# Designing a nanobody against a TetR/AcrR ligand-binding domain

An alanine near the end of a helix, its backbone open to hydrogen bonding, marks this site on the C-terminal ligand-binding domain of a TetR/AcrR family transcriptional regulator from Actinomycetes. The binder is a 115-residue nanobody. Every structure and binding outcome here comes from computation, with no experiment behind it.

Target sequence: MAAYRRLATTAPLPDTGTLRGDVLELLRGANRHWSSPLGAILRELLSAAGGATDFLAQLQDRSGEAAAAPWLTVLGRAVARGEVAPEALHPRVATVAVVLLRNEFVVRGVPTAPDDVLVEITDEVYLPLVRSRGTAPG

Starting nanobody: QVQLVESGGALVQPGGSLRLSCAASGFPIENAVVRWYRQAPGKEREWVAGMLLALGVPSYEDSVKGRFTISRDDARNTVYLQMNSLKPEDTAVYYCNVFLGGDYWGQGTQVTVSS

Numbering runs sequentially along each chain, without an antibody scheme. In the starting model, binder R35 in CDR1 hydrogen-bonds to the backbone of target V79 and A80. Framework W47 also bonds to the A80 backbone and rests against target A80 and R81, while framework K65 forms a salt bridge with target D15.

Among the other binder residues, V33 meets target V79, L55 meets target Y4 and L89, V57 meets target T73 and R77, S59 meets target R77, and F99 meets target P86. Each candidate is made from, and compared with, the best design so far, called the parent.

1. What does V57Y+P58N do in CDR2? It gives a predicted loss. In the parent, binder V57 lies against target T73 and R77, and P58 grazes R77. The candidate cannot be placed reliably on the target. Tyrosine may be too bulky beside the helix, or removing proline may loosen the binder's backbone.

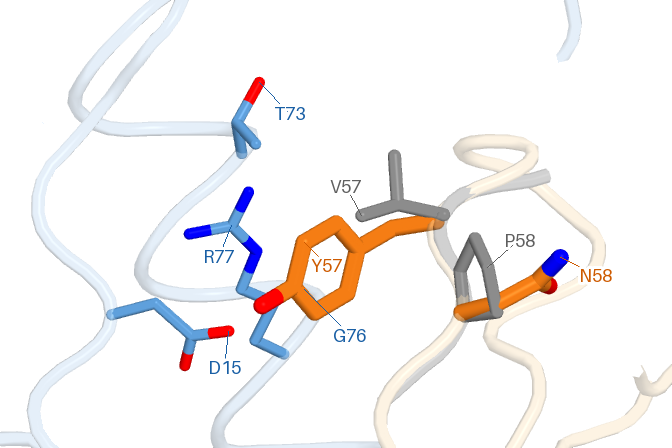
V57Y+P58N is overlaid on the parent's pose near target D15, T73, G76 and R77, with old side chains gray, new ones orange and target residues blue. The close-ups each come from a single predicted structure, whose polar contacts are dashed; the text follows the consensus of the predictions, so the two can differ.

2. How does R35K+A54L fare? A loss is predicted, with no dependable binding pose. Binder A54 only brushes target Y4 and R5, whereas R35 bonds to the target backbone. Lysine keeps the charge but lacks arginine's flat, branched hydrogen-bonding group, which may matter, although A54L could also contribute.

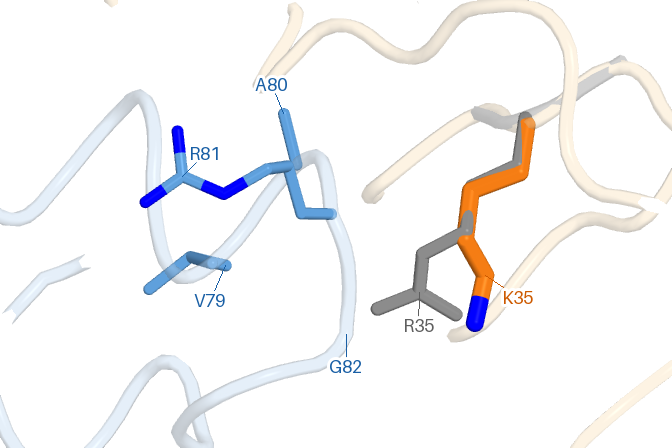
R35K is overlaid on the parent's pose beside target V79, A80, R81 and G82.

3. What follows from L52E+G102R? The pair brings a predicted gain and becomes the parent. Binder L52 in CDR2 only skims target G76, A80 and L89, but E52 settles against V79 and L89, plausibly through the nonpolar stem of its side chain. Binder V33 also picks up target P86, while V57 eases away from target R77. Position 102 in CDR3 has no lasting contact before or after, though an indirect contribution remains possible.

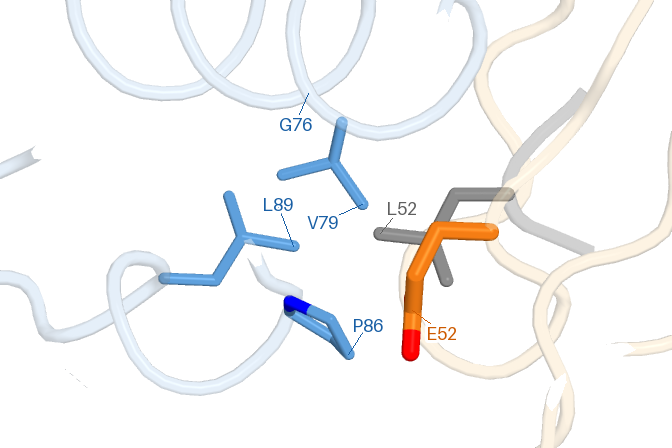
L52E is shown with target G76, V79, P86 and L89.

4. How does R35Q+F99M compare? The predicted loss is large. Glutamine is neutral and shorter than arginine, so it may not reach the backbone of target V79 and A80. Methionine replaces the CDR3 ring that rests on target P86. Without a trustworthy pose, neither new side chain's contacts can be read.

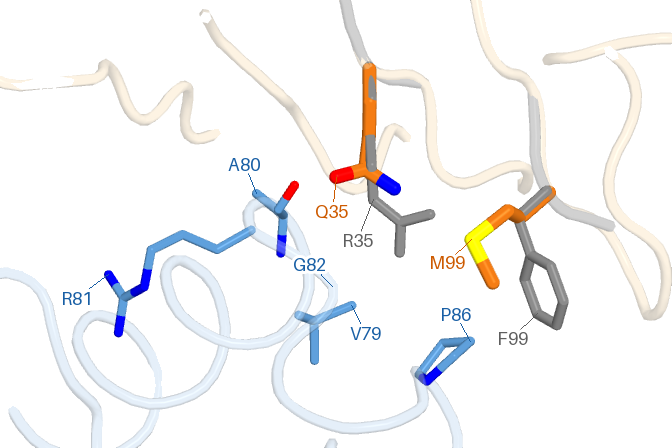
R35Q+F99M is superimposed on the parent's pose near target V79, A80 and P86.

5. What is the effect of A54K+V57I? A gain is predicted, and both substitutions carry forward. Binder V57 by now makes only glancing contact with target T73 and R77, whereas I57 sits against T73, G76 and R77. Isoleucine keeps valine's branching and adds a carbon, which may fill the space over the target's glycine. Position 54 holds no stable contact either way, so isoleucine offers the clearer explanation, though it is not tested alone.

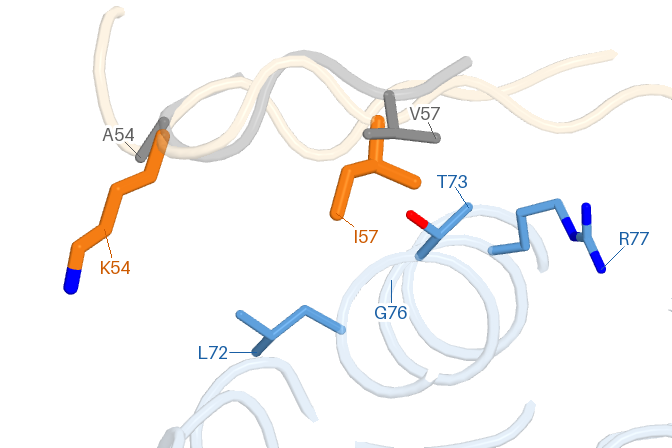
A54K+V57I appears with target L72, T73, G76 and R77.

6. Where does P58Y+G101V lead? It leads to a large predicted loss. Binder P58 lightly touches target R77, and G101 in CDR3 lightly touches target G138; neither replacement keeps a consistent contact. Such faint contacts do not explain so large a change. Proline and glycine both have unusual backbone preferences, so altered loop shape is one possibility.

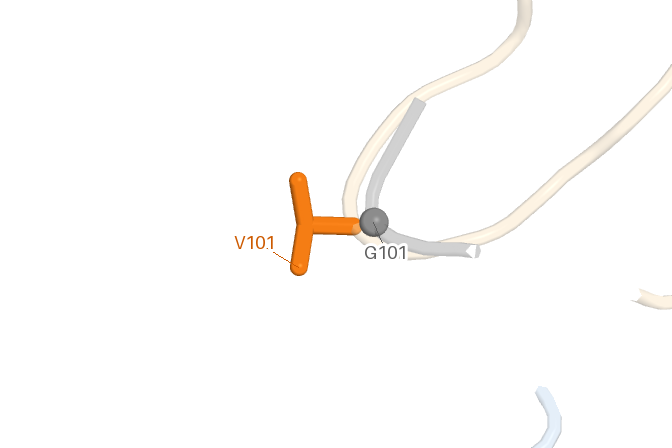
G101V is shown with no target residue near enough to draw.

7. What happens with R35I+I57H? Predicted binding suffers a heavy loss, and the pose is uncertain. An isoleucine side chain cannot donate the hydrogen bonds that binder R35 gives to target V79 and A80. Histidine also puts a polar ring where binder I57 fits against the helix. Either could be responsible.

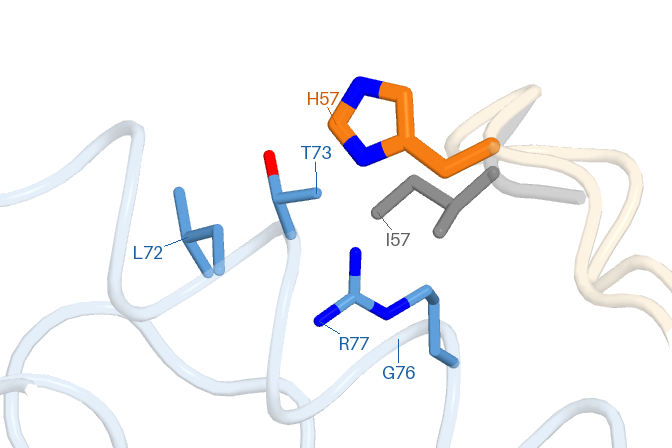
I57H is laid over the parent's pose beside target L72, T73, G76 and R77.

8. How does R35K+S59N perform? The result is a large predicted loss, without a reliable placement. Binder S59 in CDR2 lies against target R77, where the larger asparagine might crowd it. Lysine at binder position 35 has now lost with different partners, suggesting that positive charge alone does not replace arginine.

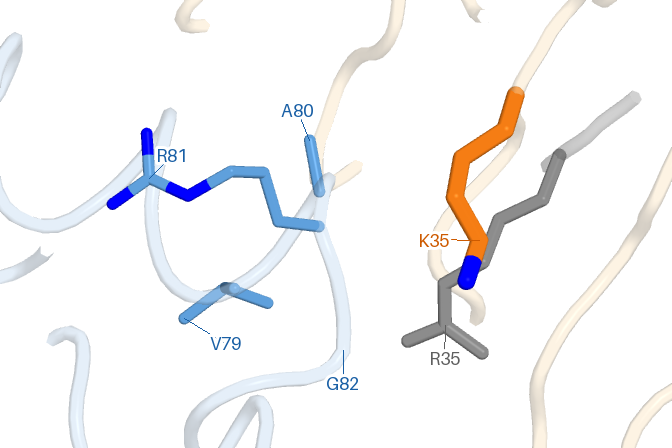
R35K is drawn with target V79, A80, R81 and G82.

9. What comes of R35I+P58W? A steep loss is predicted. The candidate gives up the arginine that bonds to target V79 and A80, and sets a bulky tryptophan where proline only grazes target R77. No convincing pose emerges to separate these effects.

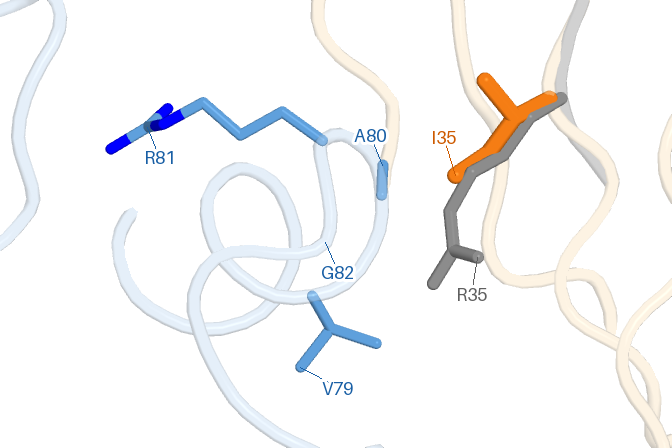
R35I is overlaid on the parent's pose near target V79, A80, R81 and G82.

10. What does R35K+I57A yield? It yields a large predicted loss and an unresolved pose. Besides changing the arginine that holds the target backbone, it trims the binder side chain covering target T73, G76 and R77 to a methyl group. That would probably leave the helix surface less well covered.

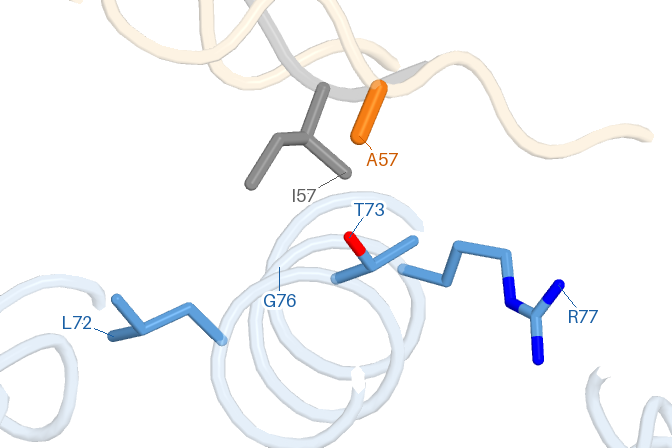
I57A appears beside target L72, T73, G76 and R77.

11. How does G50M+E52W turn out in CDR2? The computed loss is large. Binder G50 just reaches target A80, and E52 lies against target V79 and L89. Both replacements add considerable bulk and may hold the nanobody off the helix, though the model is too uncertain to show a clash.

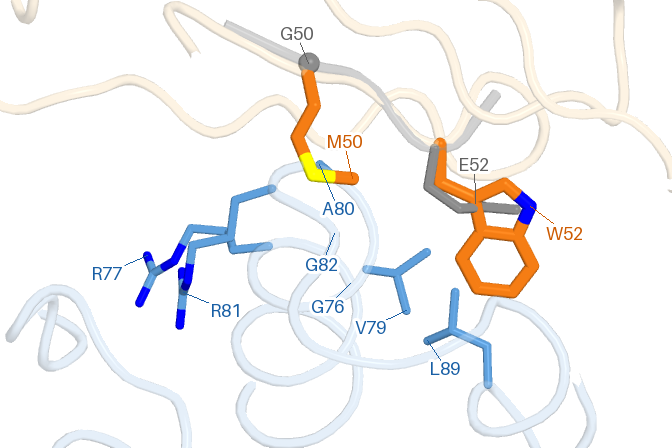
G50M+E52W is superimposed on the parent's pose near target G76, V79, A80 and L89.

12. What results from P58T+F99E? This candidate shows a predicted gain and becomes the parent. Binder T58 brushes target R77 as proline does, and E99 rests on target P86 as phenylalanine does, so that contact does not require an aromatic ring. Binder E52 loses its contact with target V79 but keeps L89. These contacts do not explain the gain, and neither substitution can take sole credit.

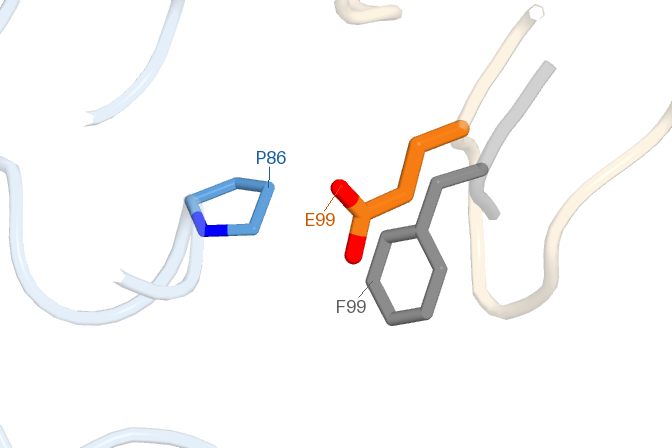
F99E is shown beside target P86.

13. How does E52N+G56D compare? It produces a large predicted loss, with no settled pose. Asparagine is shorter than binder E52 and may fall short of target L89. Binder G56 has no regular target contact, but aspartate there could restrict a CDR2 backbone shape that glycine permits.

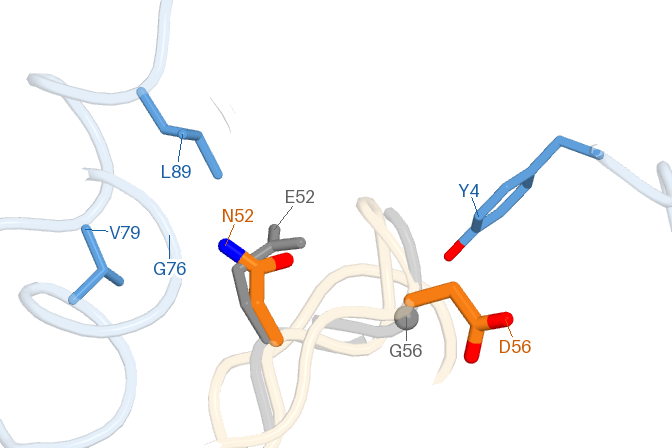
E52N+G56D is laid over the parent's pose with target Y4, G76, V79 and L89.

14. What does L55Y+S59D do? The prediction is a large loss, even though contacts are added. Binder Y55 keeps target L89 and reaches L72, while binder E52 regains target V79. Binder D59 lies against target R77 and R81 and forms a salt bridge with R81, but it also sits near the like charge of target D15. Repulsion, or the cost of taking water from aspartate, may outweigh the new pairing; the bulkier tyrosine could also be at fault.

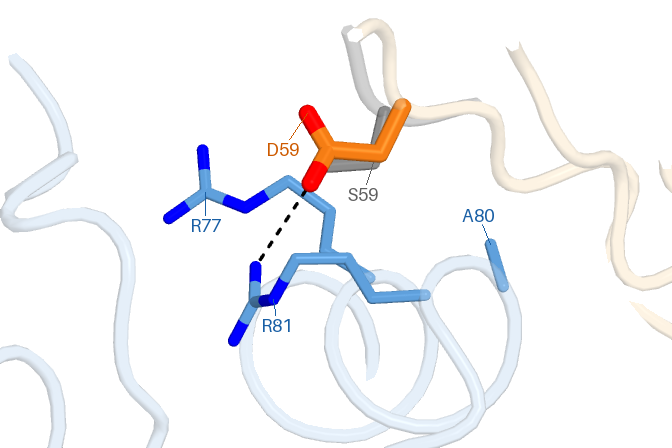
S59D is drawn with target R77, A80 and R81.

15. Where does R35L+I57L lead? A sharp loss is predicted, and the binder has no dependable position. In this parent, R35 lies against target A80 and G82 as well as bonding to the backbone, and leucine's side chain cannot make those bonds. At binder position 57, leucine moves the branch point, possibly changing the fit over target G76 and R77.

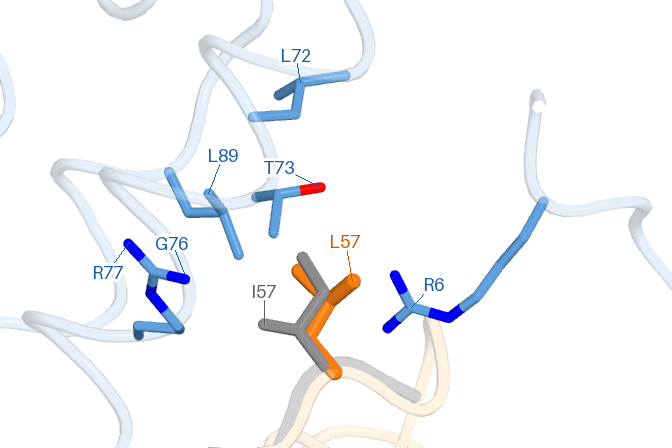
I57L is overlaid on the parent's pose near target T73, G76, R77 and L89.

16. How does V33K+G56D fare? It incurs a large predicted loss. Binder V33 in CDR1 nestles against target V79 and P86, a nonpolar patch that probably suits a long, charged lysine poorly. The pose is unreliable, however, and G56D, shared with candidate 13, may contribute.

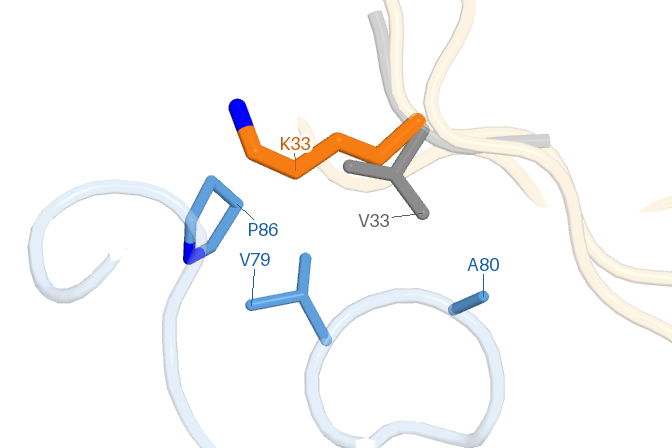
V33K is superimposed on the parent's pose beside target V79, A80 and P86.

17. What follows from R35K+L55S? A large loss is predicted, with no credible pose. Serine removes most of the hydrophobic side chain that binder L55 lays against target L89. Lysine again replaces the arginine at the helix end, consistent with a need for arginine's reach and shape there.

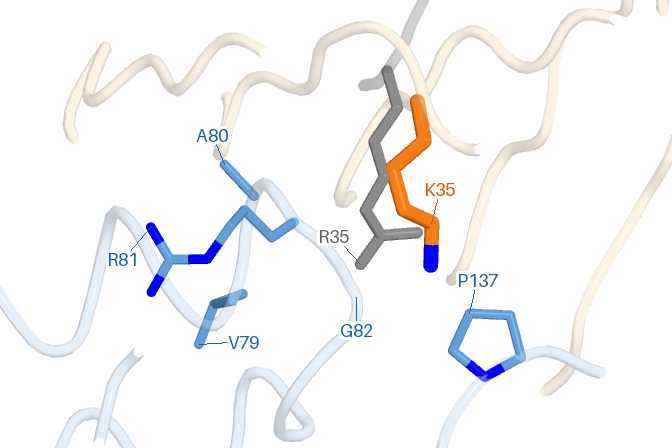
R35K appears with target V79, A80, R81, G82 and P137.

The best design overall is candidate 12, which carries L52E+A54K+V57I+P58T+F99E+G102R. It shows a large predicted gain over the start, and its modelled interface is moderately confident.

Final nanobody: QVQLVESGGALVQPGGSLRLSCAASGFPIENAVVRWYRQAPGKEREWVAGMELKLGITSYEDSVKGRFTISRDDARNTVYLQMNSLKPEDTAVYYCNVELGRDYWGQGTQVTVSS

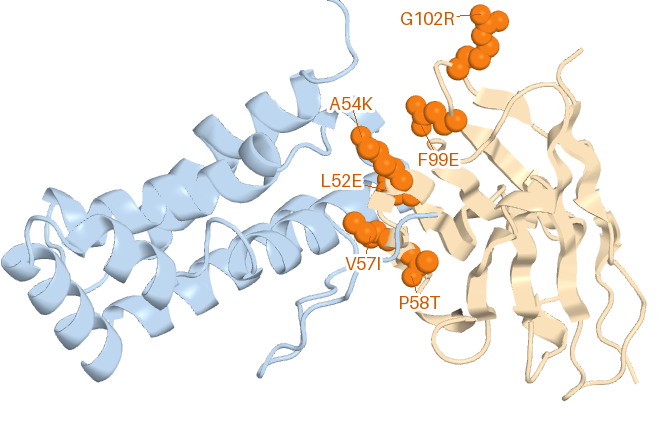
The whole final complex is shown with the target pale blue, the binder pale orange and side chains that differ from the start as orange spheres.

The predictions favor a binder that holds the target backbone around V79 and A80 with arginine at position 35. Every candidate with lysine, glutamine, isoleucine or leucine there shows a predicted loss, although each also carries another substitution. Binder W47 on target A80 and R81, and binder K65 paired with target D15, support the modelled interface, but alternatives to them are untested.

Around that center, the predictions favor closely fitting aliphatic side chains: binder V33 on target V79 and P86, I57 on target G76 and R77, and L55 on target L89. They accommodate glutamate at binder positions 52 and 99, against target L89 and P86 respectively, and keep a small, neutral serine at 59 beside target R77.

On the evidence of paired substitutions, they disfavor added bulk at binder positions 50 and 52, aromatic rings at 57 or 58, lysine at 33, and aspartate at 56 or 59. A new salt bridge from position 59 brings no assurance of a predicted gain when the same charge also approaches target D15.